Designing a minibinder for a polymerase nucleotidyl transferase domain

The starting design is a helical minibinder of 91 residues that lays its first and third helices against the target, a polymerase nucleotidyl transferase domain-containing protein from unclassified Elusimicrobiota. All structures and outcomes here are computed predictions, with no binding measured in the laboratory.

Target sequence: MSKKINRKIKQYLKEINSLLPIKYAYVFGSYMNKHYDPLASDIDIAIFSNTINIKNRHDYTKMCIKSIFKYHLDIQPLLFNTRDLVATGNTFIEQEIKTRGHKIWG

Starting binder sequence: MEDEEEVIEEFLDLVLEIIEEEDNKDSQIEKIQQLIQYIRNFGDDPELYEKLKKFAKIGFRIKIGRAKFMGEDDPEAIKVIEEFLKELKKN

In silico complex, binder last:
């Protein structure tokens, strides 16, 4: 993972954290695959917060998307409640996030 | 400037409707077509056009990610979304 890109991701997360308290964040998906085509340079970030619920995910997702533009990165934010990280039995969380992903916050 | 912010807010609401919609394929296609038409209305403003394309791409990737989290396997819906993303990158 590029040191420059990693710094920008952390700057993004620091900005988000000022508005939405972040417990943990993981980079995952195709960006972790180093033989990847530049067309798949998407940076998938799973953000876990105690604040996120069904009622407010829409508005926080809009905020996260709007904040991306100034970093000139192709960030794809997914928002979860922190409990989703510790719940067992979800294949996406266990395999894509916890096993194949990289914790960048928390 | 204020017009651009209003366009972005309206567009993101459309994008987020697609993310939140529990889908059949036909509803997704219709909403994707609405987004394509919305973006094309701004072809004469290259900076705004590129911003809207980026936000659409982000929204569709979020929808794919949420579908994977929910355990929803609809490969035809994902294929439609991925074809749309390819068209956005060409322009």
């Amino acid at each position: 993972m590029s040191k420059k890109i990693n710094r920008k991701i952390k700057q993004y997360l620091k900005e988000i954290n000022s508005l939405l308290p972040i417990k943990y964040a993981y980079v995952f998906g195709s960006y972790m695959n180093k033989h990847y085509d530049p067309l798949a340079s998407d940076i998938d970030i799973a953000i876990f917060s105690n604040t996120i619920n069904i009622k407010n995910r829409h508005d926080y997702t809009k905020m996260c998307i709007k904040s991306i533009f100034k970093y000139h990165l192709d960030i794809q934010p997914l928002l979860f409640n922190t409990r989703d990280l510790v719940a067992t039995g979800n294949t996406f969380i266990e395999q894509e996030i916890k096993t194949r992903g990289h914790k960048i916050w928390g | 400037m204020e017009d651009e912010e209003e366009v972005i807010e309206e567009f993101l609401d459309l994008v987020l409707e697609i993310i939140e919609e529990e889908d059949n394929k036909d509803s997704q296609i219709e909403k994707i077509q609405q987004l394509i038409q919305y973006i094309r209305n701004f072809g004469d403003d290259p900076e705004l056009y590129e911003k809207l394309k980026k936000f659409a791409k982000i929204g569709f990737r979020i929808k794919i990610g949420r579908a994977k989290f929910m355990g929803e396997d609809d490969p035809e819906a994902i294929k439609v979304i991925e074809e749309f993303l390819k068209e956005l990158k060409k322009n």

On binder helix 1, E9 and D13 form salt bridges with target lysines, while L12 and L16 lie along the target helix bearing H58, K62, I65 and K66. Binder helix 3 runs from that helix across a neighboring strand, ending with binder F69 among target F80, F92 and I93. All substitutions are in the binder, and each design is made from and compared with the running best.

1. Q: What does F55Y/R66Y do, placing two tyrosines on helix 3? A: Predicted binding is essentially unchanged, so the start remains the running best. Y55 meets target I65 as phenylalanine did. Y66 removes a positive charge beside target R57, reaches target F80 and keeps the hydrogen bond to the target's L79 backbone. That looks favorable, yet the pair brings no net gain.

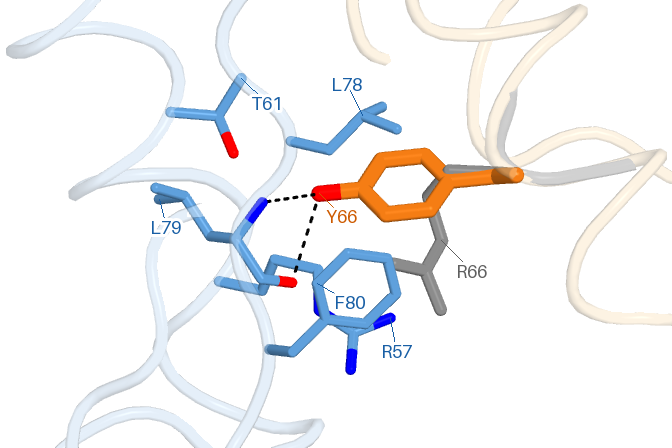
R66Y near target R57, L78, L79 and F80, with the old side chain gray, the new one orange and target residues blue. Dashes in these pictures mark polar contacts in a single prediction; only those that persist from model to model count as bonds in the text.

2. Q: How does I58M/I62V/R66Y fare, also on helix 3? A: The modelled interface deteriorates. M58 extends to target Q76 and Y66 hydrogen-bonds to target T61, but the shorter V62 loses target I65. Thinner hydrophobic packing may be the cost, though no substitution is tested alone.

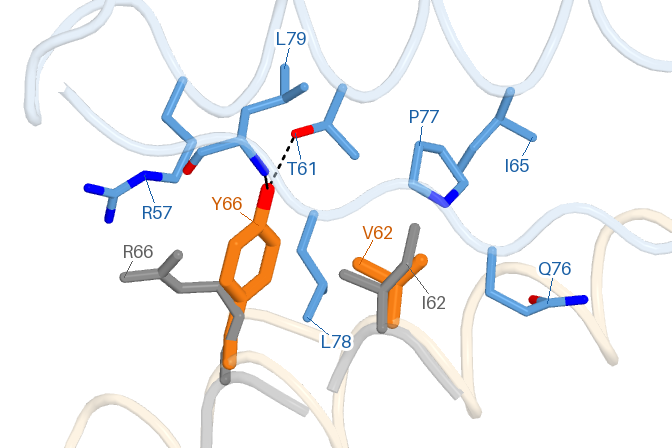
R66Y and I62V with target R57, T61, I65 and Q76 through L79.

3. Q: What follows from L12M/F55R/R61L? A: It is predicted to diminish binding sharply, and the binder cannot be placed reliably. L12 and F55 both rested against target I65, and R61 paired with target D42. Putting a charge beside I65 while removing the partner of D42 could harm both places.

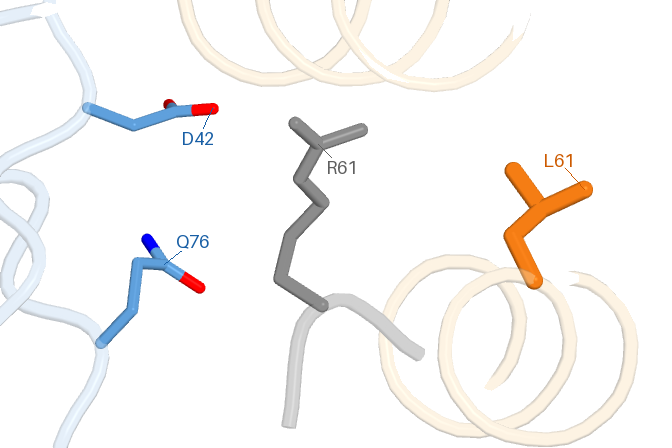
R61L laid onto the earlier design's pose, beside target D42 and Q76.

4. Q: What if helix 1 takes two aspartates, E9D/L16D? A: The modelled interface holds about level, and the running best stays. D9 keeps the salt bridge to target K66 but not K62, and D16 touches only target H58. Binder E20 gives up its hydrogen bond to H58 and pairs with target R57, while binder E5 pairs with target K66. These new bridges may offset the lost packing.

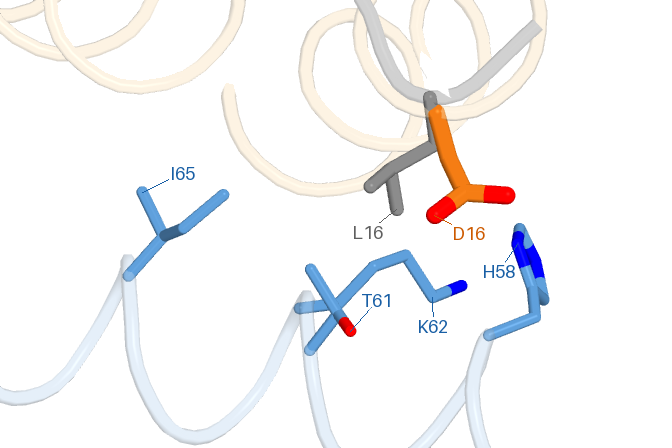
L16D beside target H58, T61, K62 and I65.

5. Q: Where does D13A/F69M lead? A: The modelled interface deteriorates greatly. Alanine cannot keep the bridge from position 13 to target K62. M69 still lies among target F80, F92 and I93, but its flexible chain may fill that space less well than a ring. Binder L12 also loses target I65, and binder R66 its hydrogen bond to the target backbone.

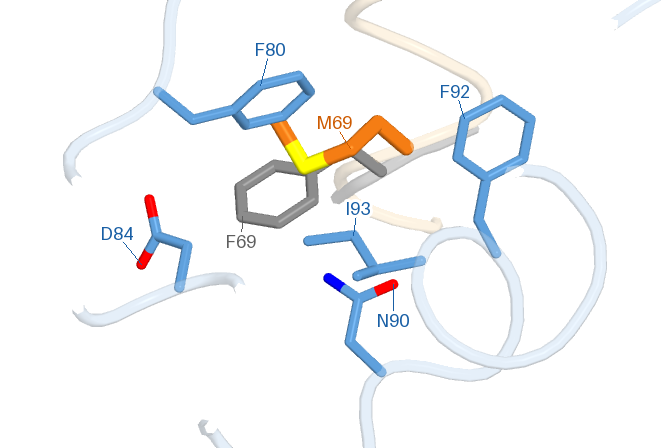
F69M among target F80, D84, N90, F92 and I93.

6. Q: And D13A/K68P? A: This pair is predicted to diminish binding severely, with no dependable placement. The acid facing target K62 is gone again. Binder K68 leaned on target F92, and proline, lacking a backbone amide hydrogen, may distort the end of helix 3 next to binder F69.

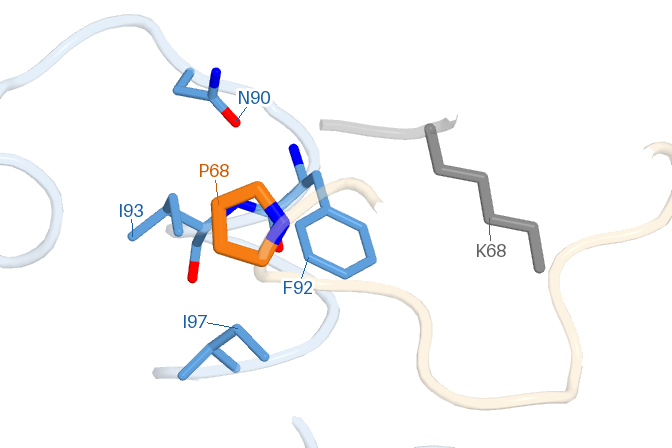
K68P laid onto the earlier design's pose, near target N90, F92, I93 and I97.

7. Q: What comes of the aromatic pair L12W/R61Y? A: Predicted binding falls steeply, and the arrangement of the complex is uncertain. Leucine fitted among target K62, I65 and K66, where tryptophan may be too bulky. Tyrosine cannot reproduce the salt bridge from binder R61 to target D42.

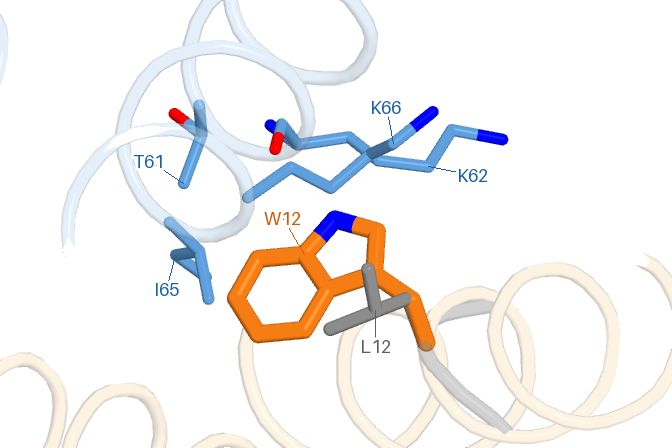
L12W laid onto the earlier design's pose, against target T61, K62, I65 and K66.

8. Q: What is the effect of E9W/F69Y? A: The modelled interface deteriorates markedly. W9 lies against target K62 and K66 without the former salt bridges, although binder E5 picks up K66. Y69 leaves the hydrophobic cluster, merely grazing target F92, and the backbone hydrogen bond to target N90 disappears. The added hydroxyl may be hard to accommodate there, but W9 could share the blame.

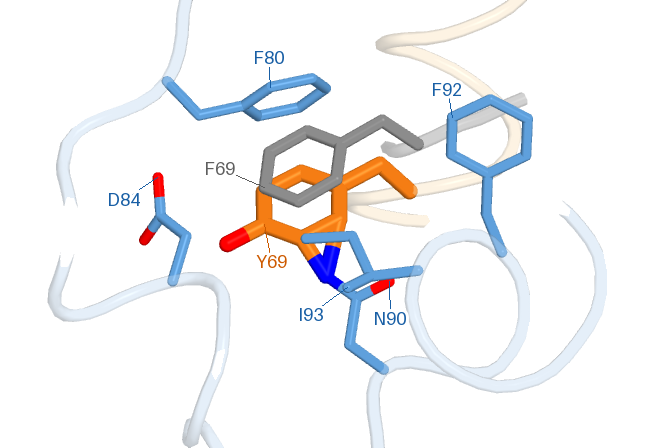
F69Y with target F80, D84, N90, F92 and I93.

9. Q: How does L16I/K57R compare? A: It is predicted to boost binding and becomes the running best. I16 meets target H58, T61 and K62, just as leucine did. Binder R57 only brushes target D74, whereas lysine bridged both D42 and D74. Binder E20 trades its hydrogen bond with target H58 for a salt bridge with target R57. These contacts do not clearly explain the gain.

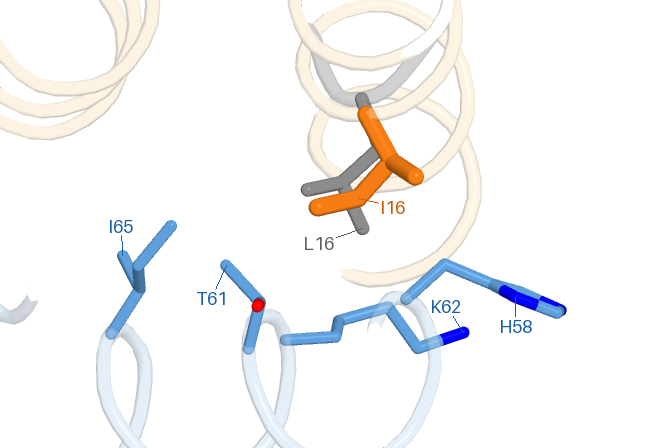
L16I beside target H58, T61, K62 and I65.

10. Q: With L16I/K57R carried forward, what does L12A/K54R/I58M do? A: The modelled interface deteriorates drastically, leaving no trustworthy pose. Alanine removes most of the side chain that sat against target K62, I65 and K66. The other substitutions keep their chemical class, but may alter how K54 met target D74 and how I58 met target I65 and I68.

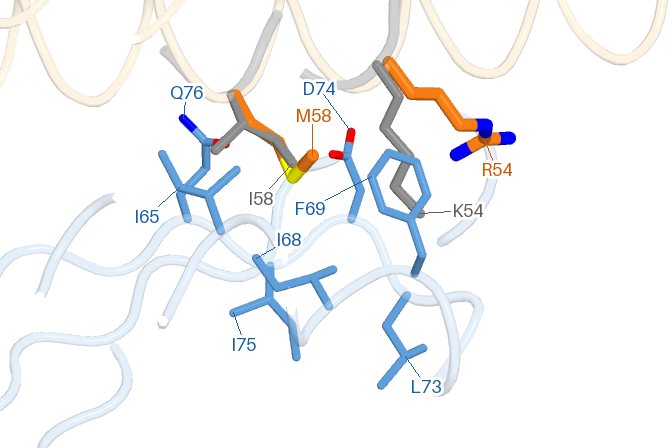
I58M and K54R with target I65, I68, F69 and L73 through Q76.

11. Q: What about K51L/I62W/F69T, all along helix 3? A: A large drop in binding is predicted, and the binder finds no settled position. K51 lay against target F69. Tryptophan may crowd the space I62 occupied by target I65, P77 and L78, while threonine is probably too small to span target F80, F92 and I93.

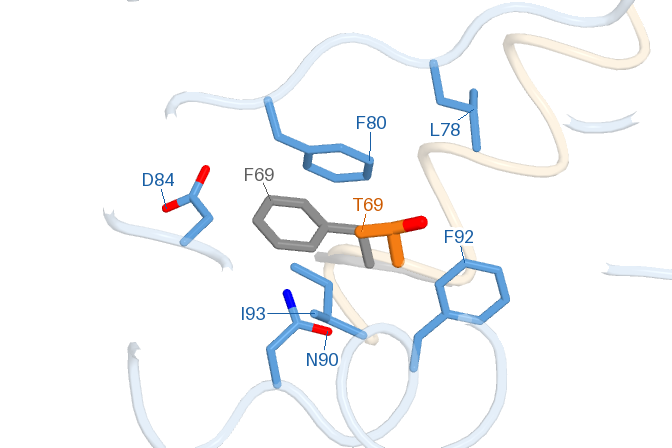
F69T laid onto the earlier design's pose, near target L78, F80, D84, N90, F92 and I93.

12. Q: What happens with F55Y/I58S/R66Y? A: The modelled interface improves, making this the running best. Y55 lies against target I65, K66 and I68 and hydrogen-bonds to the K66 backbone. S58 gives up some packing but hydrogen-bonds to the target's I75 backbone. Y66 again removes the like charge near target R57 and reaches F80. Binder K54 loses its hydrogen bond to target L73, and binder E20 its salt bridge. The small serine may let the helix settle differently, since the tyrosines gave no gain in design 1. However, that design also lacked L16I/K57R, so serine cannot take sole credit.

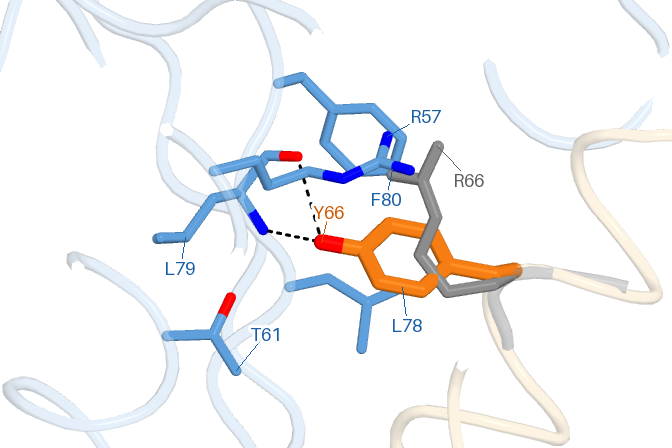
R66Y with target R57, T61, L78, L79 and F80.

13. Q: With F55Y/I58S/R66Y carried forward too, what does I8V/E50Q/G65N do? A: Predicted binding hardly moves, and the running best stands. V8 draws back from target K66, and Q50 skims target F69 as glutamate did. N65 adds contact with target F28, L78 and F92, where glycine offered little. Small gains and losses may cancel.

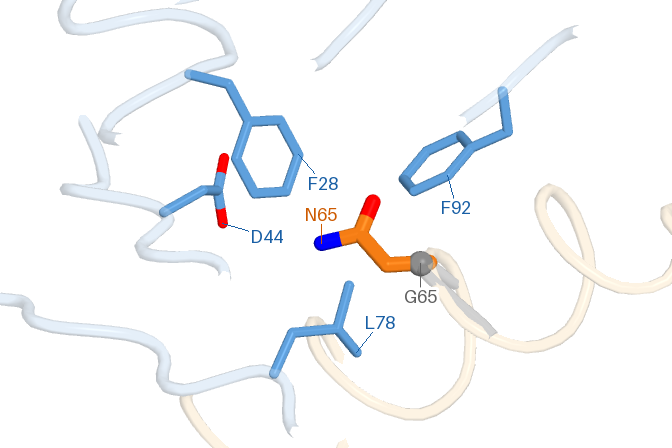
G65N near target F28, D44, L78 and F92.

14. Q: How does E20K/K51E/I62V turn out? A: The modelled interface deteriorates substantially. K20 scarcely reaches target H58 and brings positive charge to a basic region. E51 lets go of target F69, and V62 loses target I65, as in design 2, along with P77. Binder E5 and I8 also slip from target K66, suggesting that both helices loosen.

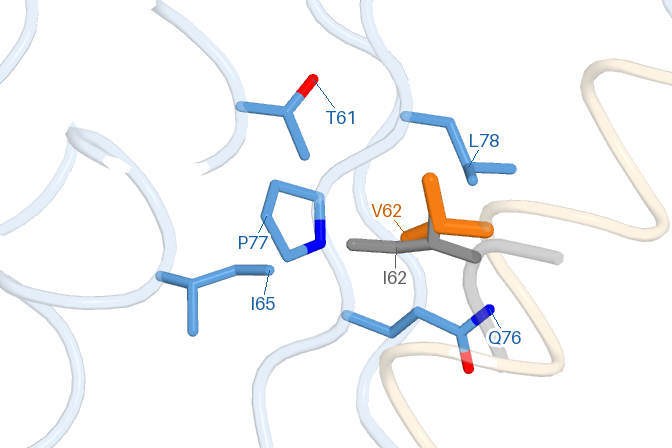
I62V with target T61, I65, Q76, P77 and L78.

15. Q: What results from D13Q/R57H/G65W? A: It is predicted to diminish binding heavily, and no reliable complex emerges. In the running best, binder D13 bridges target K62 and binder R57 bridges target D74. Glutamine and mostly neutral histidine are poor replacements for those charges, and tryptophan may not fit by target L78 and F92.

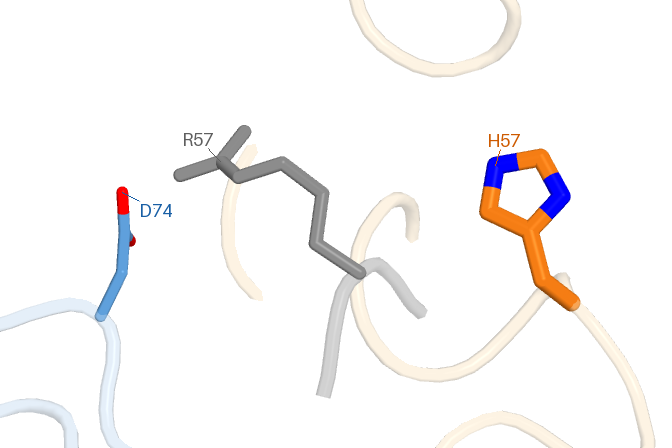
R57H laid onto the earlier design's pose, beside target D74.

16. Q: What do the lysines of N41K/R61K bring? A: The modelled interface is about as good as before, so neither is kept. Position 41, on helix 2, makes no lasting target contact either way. K61 keeps the contact with target Q76 and adds a salt bridge to target D42, while binder I62 loses Q76, with no net benefit.

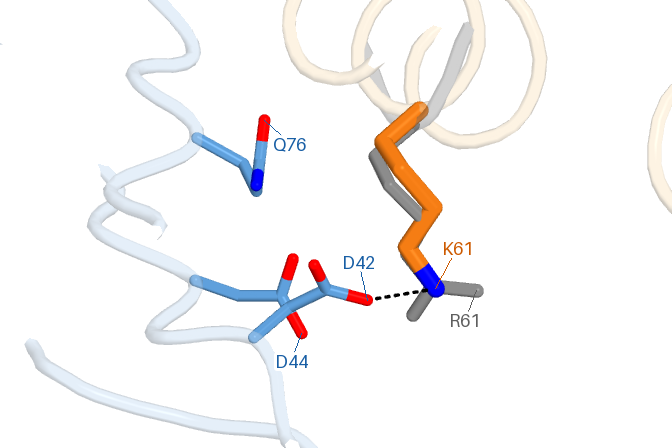
R61K near target D42, D44 and Q76.

The best design overall is design 12, carrying L16I/F55Y/K57R/I58S/R66Y. It is predicted to bind better than the start, and its interface is modelled with confidence.

Final binder sequence: MEDEEEVIEEFLDLVIEIIEEEDNKDSQIEKIQQLIQYIRNFGDDPELYEKLKKYARSGFRIKIGYAKFMGEDDPEAIKVIEEFLKELKKN

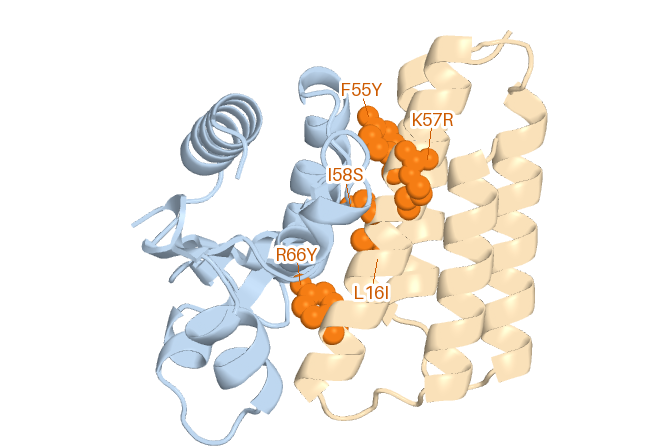
The final complex, with the target pale blue, the binder pale orange and side chains that differ from the start as orange spheres.

What does this target want from a binder? The predictions favor acids on helix 1, at positions 5, 9 and 13, facing target K62 and K66. They favor binder L12 and I62 against target I65, and binder F69 among target F80, F92 and I93. Every design that replaces L12, D13, I62 or F69 fares worse, though always with other substitutions present.

Along helix 3, the favored combination has Y55 and a small S58 hydrogen-bonding to the target backbone, Y66 over target L78 and F80, and basic residues at 54 and 57 near target D74. Position 16 is more forgiving, and position 61 accepts arginine or lysine. The predictions argue against resizing the hydrophobic anchors, neutralizing D13, reversing the charges at 20 and 51 together with trimming I62, or putting proline beside binder F69.